The binder covers a patch of primosomal replication protein N, from Sphaerotilaceae, centered on two strands and the short proline-alanine loop that joins them. Tyrosine, leucine and proline side chains make much of this surface nonpolar, while arginines, a histidine and a helical aspartate offer polar partners around it.

The target sequence is: MNRVLLTAQLLERAVMRYTPAGLPALDVRLAHASQVEHAGQARQVSMEIHATAIGDVALELGRLAVGTTAEFTGFLGKQRHGKGVMLHISAFVSSPQSPELN

The binder is an antibody Fv, and its starting sequences are: VH: EVQLLESGGGLVQPGGSLRLSCAASGFTFSSHLMSWVRQAPGKGLEWVSSINEDGDEKYYADSVKGRFTISRDNSKNTLYLQMNSLRAEDTAVYYCARLARLEEGGYPVMDVWGQGTTVTVSS VL: QAVLTQPASLSASPGASASLTCTLRSGLNVGKYNIYWYQQKPGSPPQYLLRYKSDSSKQQGSGVPSRFSGSKDASANAGILLISGLQSEDEADYYCMIHEQDSTVFGGGTKLTVL

Folding the sequences together gives this model.
Amino acid sequence: MNRVLLTAQLLERAVMRYTPAGLPALDVRLAHASQVEHAGQARQVSMEIHATAIGDVALELGRLAVGTTAEFTGFLGKQRHGKGVMLHISAFVSSPQSPELN
Amino acid sequence: EVQLLESGGGLVQPGGSLRLSCAASGFTFSSHLMSWVRQAPGKGLEWVSSINEDGDEKYYADSVKGRFTISRDNSKNTLYLQMNSLRAEDTAVYYCARLARLEEGGYPVMDVWGQGTTVTVSS
Amino acid sequence: QAVLTQPASLSASPGASASLTCTLRSGLNVGKYNIYWYQQKPGSPPQYLLRYKSDSSKQQGSGVPSRFSGSKDASANAGILLISGLQSEDEADYYCMIHEQDSTVFGGGTKLTVL
């Protein structure tokens, strides 16, 4: 099982690219901040993570205003370049209270 | 005029190697995804491999993974297919194809194909 | 378990219509895919005809007559190429194609005969 659920703010969005299979693909940077229970204690978590979407989700993500908070579902995998990991976005739902930005 | 011209086909023994080339002209080669598609005699089309614009992402059909390598040299406007460990079932006409978005916001399609180069794998 | 299944052959009369099907295997949903169609005449490379995802997301190839159109039959899990007003030059092999996330897949092709 490799499934991630992450609430995050869209910080940056690259220019739409296309995979070798001709699918739209979009690379983004997300910001997450939350409080979780870890080892029986509250812990603040703050991070930025690289993410990518492919296909229709990439097109939808391309229309999401920068600064919007959304709930992302996906899995962890390799970055397109380099040796790190990134979030591969399978779906997202915008927060009902998120502002719309142009 | 947009053109794609394949070369490097020929007769080769099983287990042998060949390198196919596809020379592109009449368009900005570095702005296009490229594919290899093959067709065995009397058979249908089979996608072989695709590569993105800068060559850092490559996809392969399962039938060729680990044996074939796609590459491109954007300074020479040339697409390549290195074929190793060739088998009789690799016998086909090999086409290169350009992918292009024919309208803004559209999906890339294989809009221009070369004439093909023939590879025969036989003892 | 071919990913895309096309009938091997189809015959139709000049002036009639031909409906060429491209059925996706069980587990795939035709509604989620762009279905691409290519025509190939003997001795020639394939030529792009059209792409169909939905009535709001489709594209005709350059110079392709409007009598060629795409659609889908959701109940059959199939893409459809409709050729109306059949002409003798429409006699050819027709291939459907889809993109998966890390691969591209052609159907086996349909030989259309215009008699």

All structures and binding effects described here are computed predictions, and none should be taken as an experimental result. Residues are numbered sequentially along each chain, without an antibody numbering scheme.

At the start, heavy-chain Ser50 and light-chain His99 hydrogen-bond to the backbone of the target loop, at Pro20 and Ala21 respectively. Heavy-chain Leu33, Arg101 and Pro108 lie against target Tyr18, and heavy-chain Tyr107 reaches target Asp56 and Leu59. Salt bridges link the binder to target Arg17, Asp56 and Arg80. Each step alters the running best, initially this design, and is compared with it.

Step 1 changes heavy-chain Glu57 to Asp and light-chain Ser103 to Ile, and computed binding goes down. The glutamate, in CDR-H2, forms salt bridges with target Arg17 and Arg80, whereas the serine, in CDR-L3, only grazes target Ala21. The variant has no reliable modelled pose. Aspartate may be too short to reach both arginines, but its effect cannot be separated from that of the isoleucine.

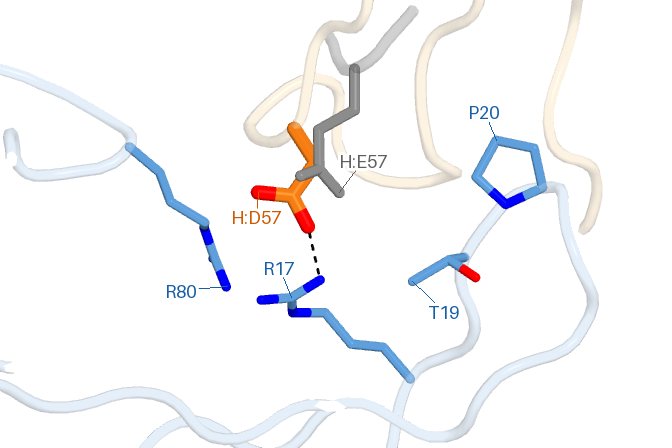
Heavy-chain Glu57 to Asp, with the old side chain in gray, the new one in orange, and target Arg17, Thr19, Pro20 and Arg80 in blue. Here and below, any dashes link polar atoms that lie close in one sampled model; a bond that most other predictions lack is treated as absent in the text.

Step 2, heavy-chain Arg101 to Val, is predicted to boost binding. Both side chains rest against target Tyr18 from CDR-H3, but valine plausibly does so without the cost of confining a long, charged group. Elsewhere, heavy-chain Leu33 gains contact with target Pro20, and light-chain His99 with target Gly22. The valine joins the running best.

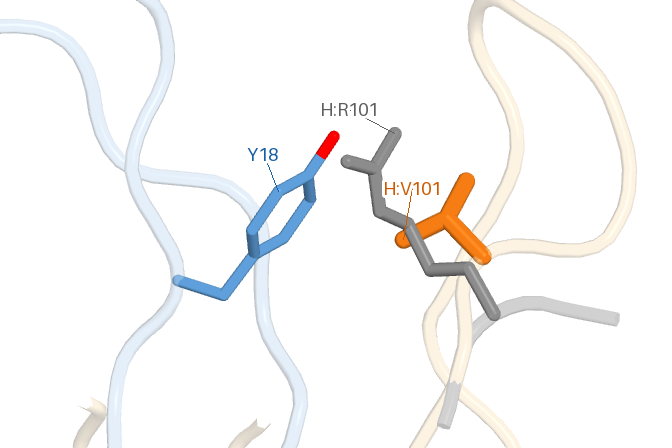
Heavy-chain Arg101 to Val, beside target Tyr18.

Step 3 pairs heavy-chain Glu57 to Ala with heavy-chain Gly106 to Arg and is disfavored by the calculation. Alanine cannot form the salt bridges to target Arg17 and Arg80, and arginine adds bulk and charge where the CDR-H3 glycine just brushes target Tyr18. Either could be responsible, and no dependable pose emerges to show how.

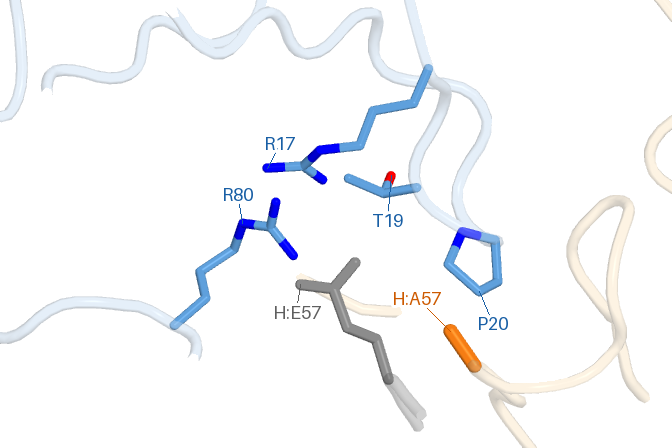
Heavy-chain Glu57 to Ala, with target Arg17, Thr19, Pro20 and Arg80.

In step 4, heavy-chain Tyr107 to Arg, computed binding goes down sharply. This CDR-H3 tyrosine lays its ring against target Pro24 and Leu59 and hydrogen-bonds to both the side chain and backbone of target Asp56. Arginine might seem a natural partner for an aspartate, yet the variant cannot be placed with confidence. The site probably needs the flat ring as well as a polar tip.

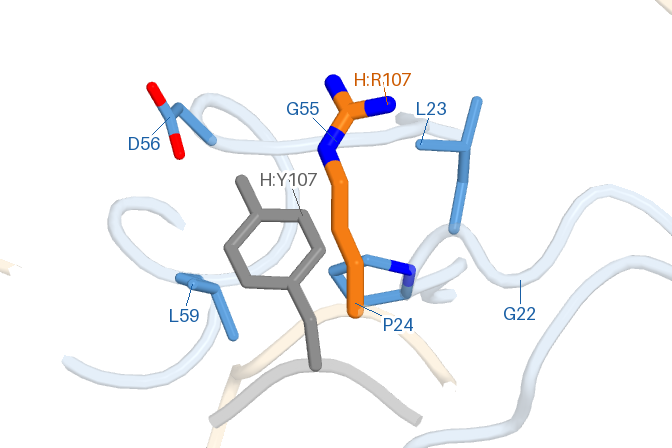
Heavy-chain Tyr107 to Arg, overlaid on the earlier pose near target Pro24, Asp56 and Leu59.

Step 5 combines heavy-chain Ser50 to Phe with light-chain His99 to Thr, and the calculation strongly disfavors it. Both original residues hydrogen-bond to the target loop's backbone, and with them replaced the pose is uncertain. Phenylalanine is bulky and has no hydroxyl to offer target Pro20, while threonine may fall short of target Ala21. Their shares in the loss are unknown.

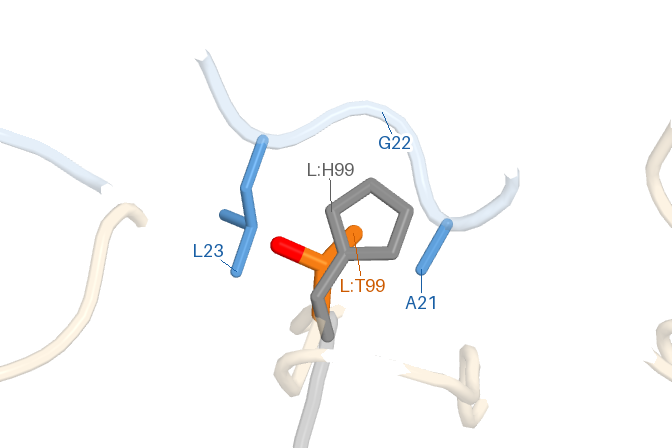
Light-chain His99 to Thr, with target Ala21, Gly22 and Leu23.

Step 6, heavy-chain Leu33 to Asp, is predicted to diminish binding. The CDR-H1 leucine touches target Tyr18 and Pro20, but aspartate keeps only the proline contact, and the binder shifts. Heavy-chain Ser50 loses its hold on target Pro20 as heavy-chain Asn52 and Leu99 move against it, and the salt bridge from heavy-chain Asp56 to target Arg80 gives way to one from heavy-chain Glu53. A carboxylate seems a poor match for this nonpolar spot.

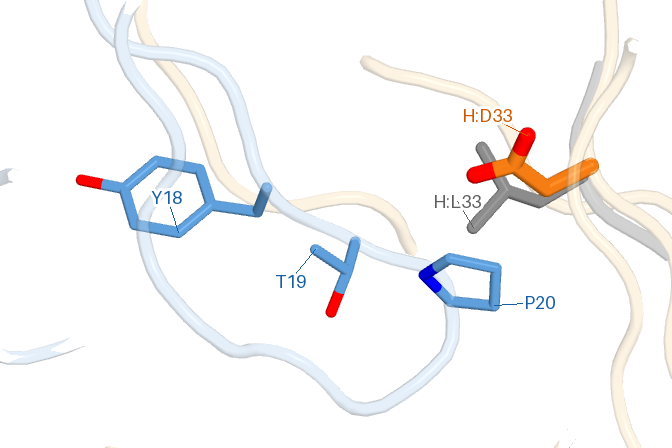
Heavy-chain Leu33 to Asp, with the old binder overlaid on the new pose beside target Tyr18, Thr19 and Pro20.

Step 7 makes the substitutions heavy-chain Val101 to Arg and light-chain His99 to Tyr, and computed binding goes down steeply. The first restores the arginine beside target Tyr18, undoing step 2. The second puts a larger ring in CDR-L3, where histidine fits against target Ala21 and Gly22. Crowding there may add to the loss, although the variant gives no trustworthy structure to check.

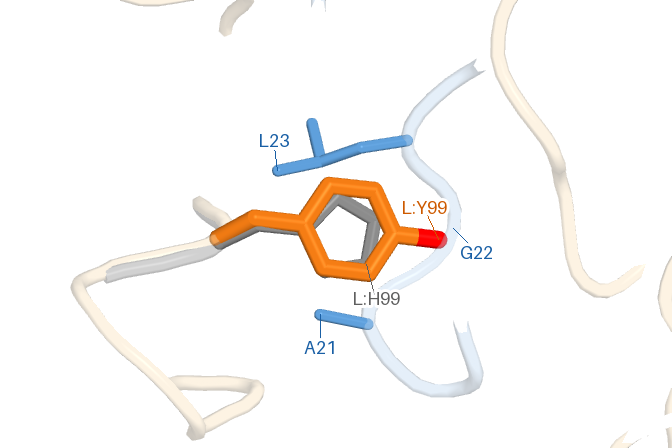
Light-chain His99 to Tyr, overlaid on the earlier pose with target Ala21, Gly22 and Leu23.

Step 8 changes light-chain Glu100 to Leu and light-chain Gln101 to Leu, a pair predicted to boost binding greatly. Beforehand, the glutamate has no stable contact and the glutamine only skims target Ala21. Both CDR-L3 leucines now lightly touch target Ala21 and Leu23, and light-chain Leu101 also reaches target Ile54. Nonpolar side chains plausibly suit these neighbors, but such light contacts hardly explain so large a gain.

Adjustments elsewhere may contribute. Light-chain Thr104 gains a hydrogen bond to the backbone of target Ala21, light-chain His99 meets target Leu23, and heavy-chain Tyr107 meets target Gly55. Meanwhile, heavy-chain Leu33 leaves target Pro20, and heavy-chain Asp56 loses its salt bridge to target Arg80 and its packing against target His81. Both leucines are carried forward, with neither credited alone.

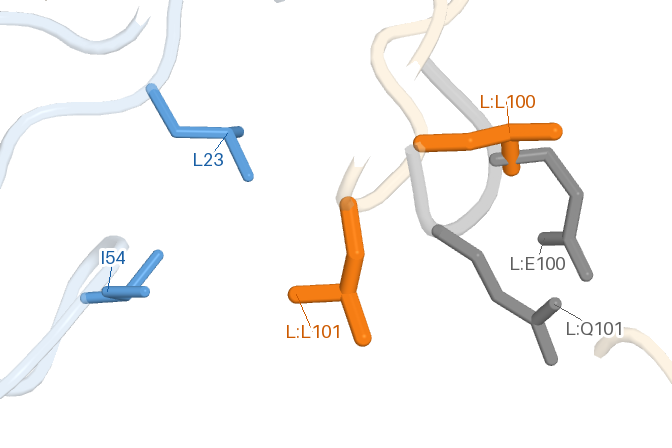
Light-chain Glu100 to Leu and Gln101 to Leu, with target Leu23 and Ile54.

Step 9, heavy-chain Leu33 to Gln with light-chain Leu100 to Ile, is strongly disfavored by the calculation. A polar amide replaces the leucine against target Tyr18, and a side chain branched nearer the backbone replaces the one by target Ala21 and Leu23. No pose is well defined. The added polarity recalls step 6, but either substitution could matter.

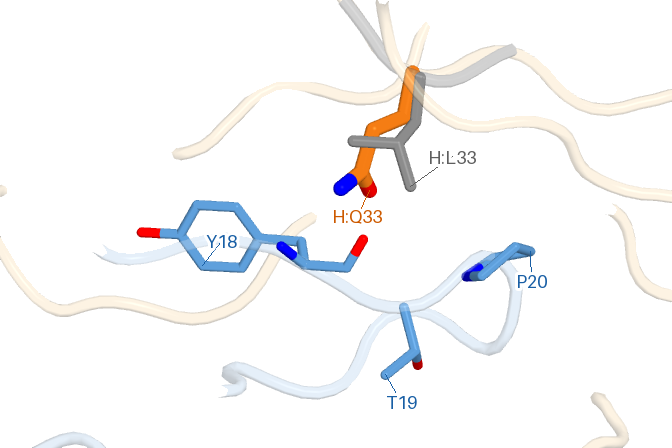
Heavy-chain Leu33 to Gln, overlaid on the earlier pose with target Tyr18, Thr19 and Pro20.

Step 10, heavy-chain Ile51 to Ser, leaves computed binding essentially unchanged. Either residue makes only glancing contact with target Pro20, so this CDR-H2 side chain appears to contribute little to the interface. The running best keeps isoleucine.

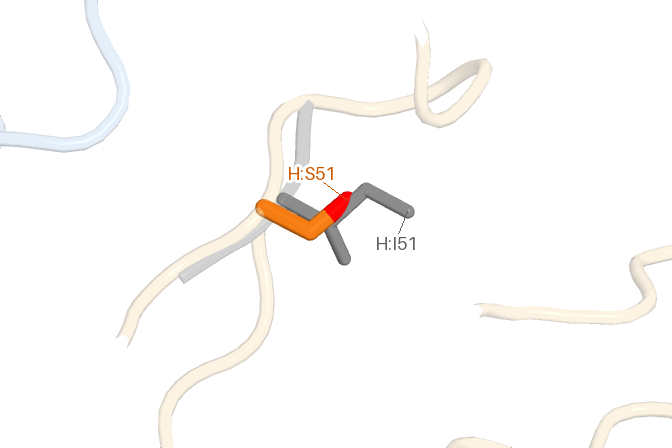
Heavy-chain Ile51 to Ser, with no target residue near enough to be drawn.

In step 11, heavy-chain Leu33 to Ile and light-chain Leu100 to Asp together are predicted to diminish binding. Isoleucine keeps the contact with target Tyr18 and adds Pro20, while aspartate still grazes target Ala21 and Leu23. Heavy-chain Tyr59 and Tyr107 lose contact with target Thr19 and Leu23, respectively. A charge beside nonpolar residues is a plausible cost, though the isoleucine is not cleared.

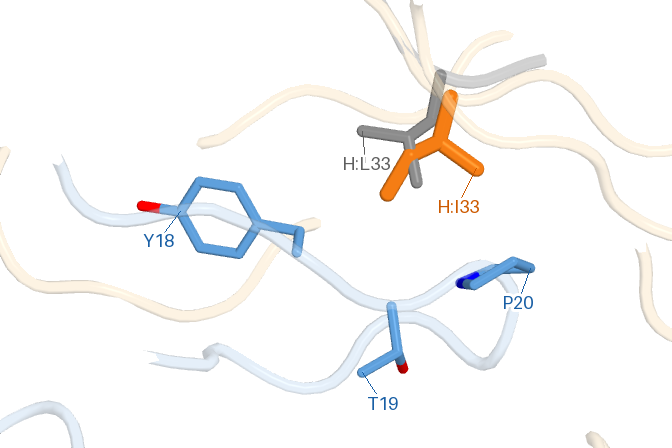
Heavy-chain Leu33 to Ile, with target Tyr18, Thr19 and Pro20.

With step 12, heavy-chain Ser50 to Asn, computed binding goes down by a wide margin. Like serine, asparagine sits against target Pro20 and hydrogen-bonds to its backbone. Heavy-chain Tyr59 loses target Thr19 and heavy-chain Leu33 gains target Pro20, but these contacts do not explain the size of the drop. The space may comfortably hold only a very small side chain.

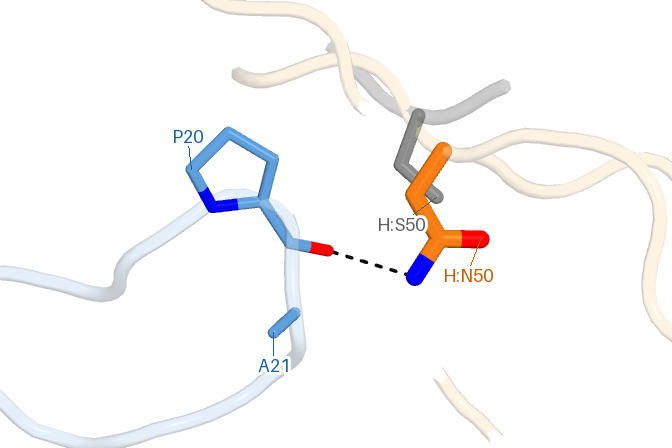
Heavy-chain Ser50 to Asn, beside target Pro20 and Ala21.

Step 13, heavy-chain Val101 to Ala, is disfavored by the calculation. Alanine scarcely reaches target Tyr18, and heavy-chain Tyr107 loses target Leu23. A new hydrogen bond from the backbone of heavy-chain Gly106 to target Tyr18 does not compensate. Taken with step 2, this suggests that the position suits a compact nonpolar group still large enough to meet the ring.

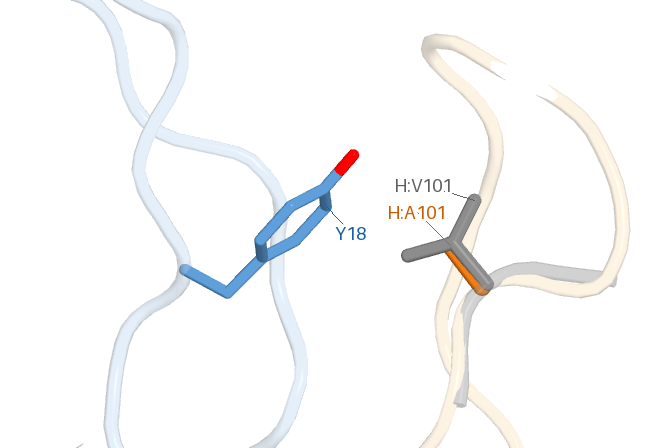
Heavy-chain Val101 to Ala, beside target Tyr18.

Step 14, light-chain Thr104 to Leu, is about neutral in the calculation. In CDR-L3, a hydrogen bond to the backbone of target Ala21 is exchanged for nonpolar contact with the same residue. Heavy-chain Leu33 gains target Pro20 while light-chain His99 loses target Leu23, so the changes may roughly cancel. Threonine stays in the running best.

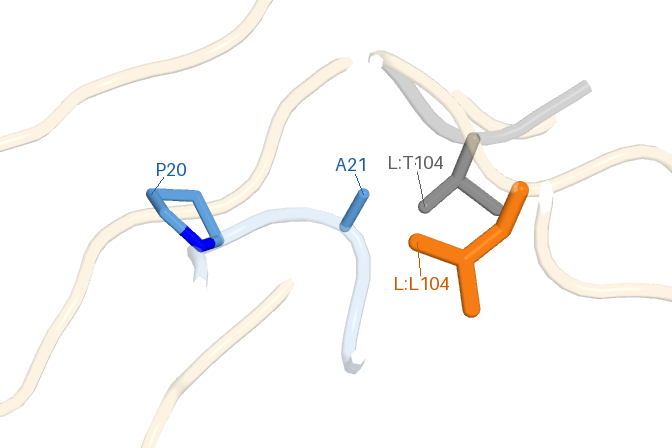
Light-chain Thr104 to Leu, with target Pro20 and Ala21.

In step 15, light-chain His99 to Asn, computed binding goes up. In the running best, the histidine lies against target Gly22 and Leu23 but no longer shows its starting hydrogen bond to the backbone of target Ala21. Asparagine keeps both contacts and makes that bond, although heavy-chain Tyr59 loses target Thr19. Its small amide probably places a donor more comfortably against the loop, and it is carried forward.

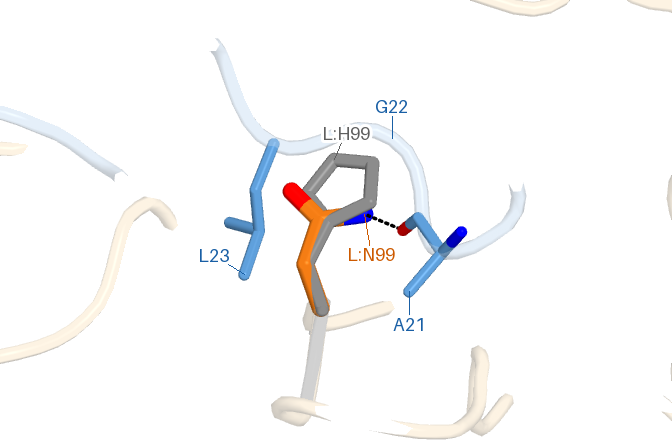
Light-chain His99 to Asn, with target Ala21, Gly22 and Leu23.

Step 16 changes heavy-chain Leu33 to Phe and heavy-chain Ser50 to Tyr, which is predicted to diminish binding severely. Two aromatic rings replace the smaller side chains that meet target Tyr18 and Pro20, and no convincing pose results. Crowding would agree with steps 5 and 12, which also enlarge the serine, but neither ring is tested alone.

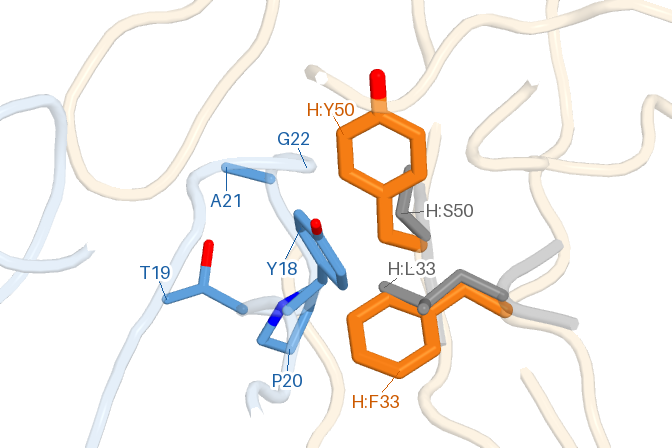
Heavy-chain Leu33 to Phe and Ser50 to Tyr, with target Tyr18 through Gly22.

The best design overall is the one from step 15, with predicted binding far above that of the start. It carries heavy-chain Val101 and light-chain Asn99, Leu100 and Leu101, and its interface is modelled with confidence.

Its sequences are: VH: EVQLLESGGGLVQPGGSLRLSCAASGFTFSSHLMSWVRQAPGKGLEWVSSINEDGDEKYYADSVKGRFTISRDNSKNTLYLQMNSLRAEDTAVYYCARLAVLEEGGYPVMDVWGQGTTVTVSS VL: QAVLTQPASLSASPGASASLTCTLRSGLNVGKYNIYWYQQKPGSPPQYLLRYKSDSSKQQGSGVPSRFSGSKDASANAGILLISGLQSEDEADYYCMINLLDSTVFGGGTKLTVL

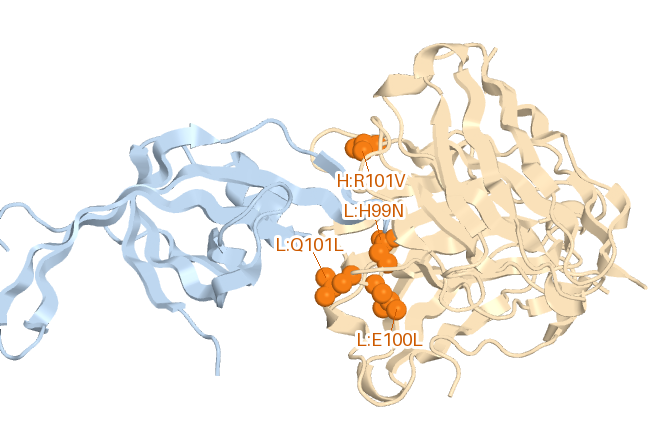
The whole final complex, with the target in pale blue, the binder in pale orange, and side chains that differ from the start as orange spheres.

Against this target, the predictions favor small hydrogen-bond donors facing the loop backbone, with nonpolar side chains around them. Heavy-chain Ser50 suits target Pro20, and light-chain Asn99 suits target Ala21. Target Tyr18 is best met by medium-sized aliphatic groups, heavy-chain Leu33 and Val101, alongside heavy-chain Pro108. Light-chain Leu100 and Leu101 are favored as a pair near target Leu23. Heavy-chain Tyr107 supplies a ring for target Pro24 and Leu59 and hydrogen bonds for target Asp56, which also pairs with light-chain Lys53. The long acidic side chain of heavy-chain Glu57 appears worth keeping opposite target Arg80, though that evidence comes only from paired substitutions.

Heavy-chain position 51 and light-chain position 104 tolerate the substitutions tried. The calculations argue against enlarging heavy-chain Ser50, placing charge or too small a side chain against target Tyr18, and trading the ring of heavy-chain Tyr107 for arginine.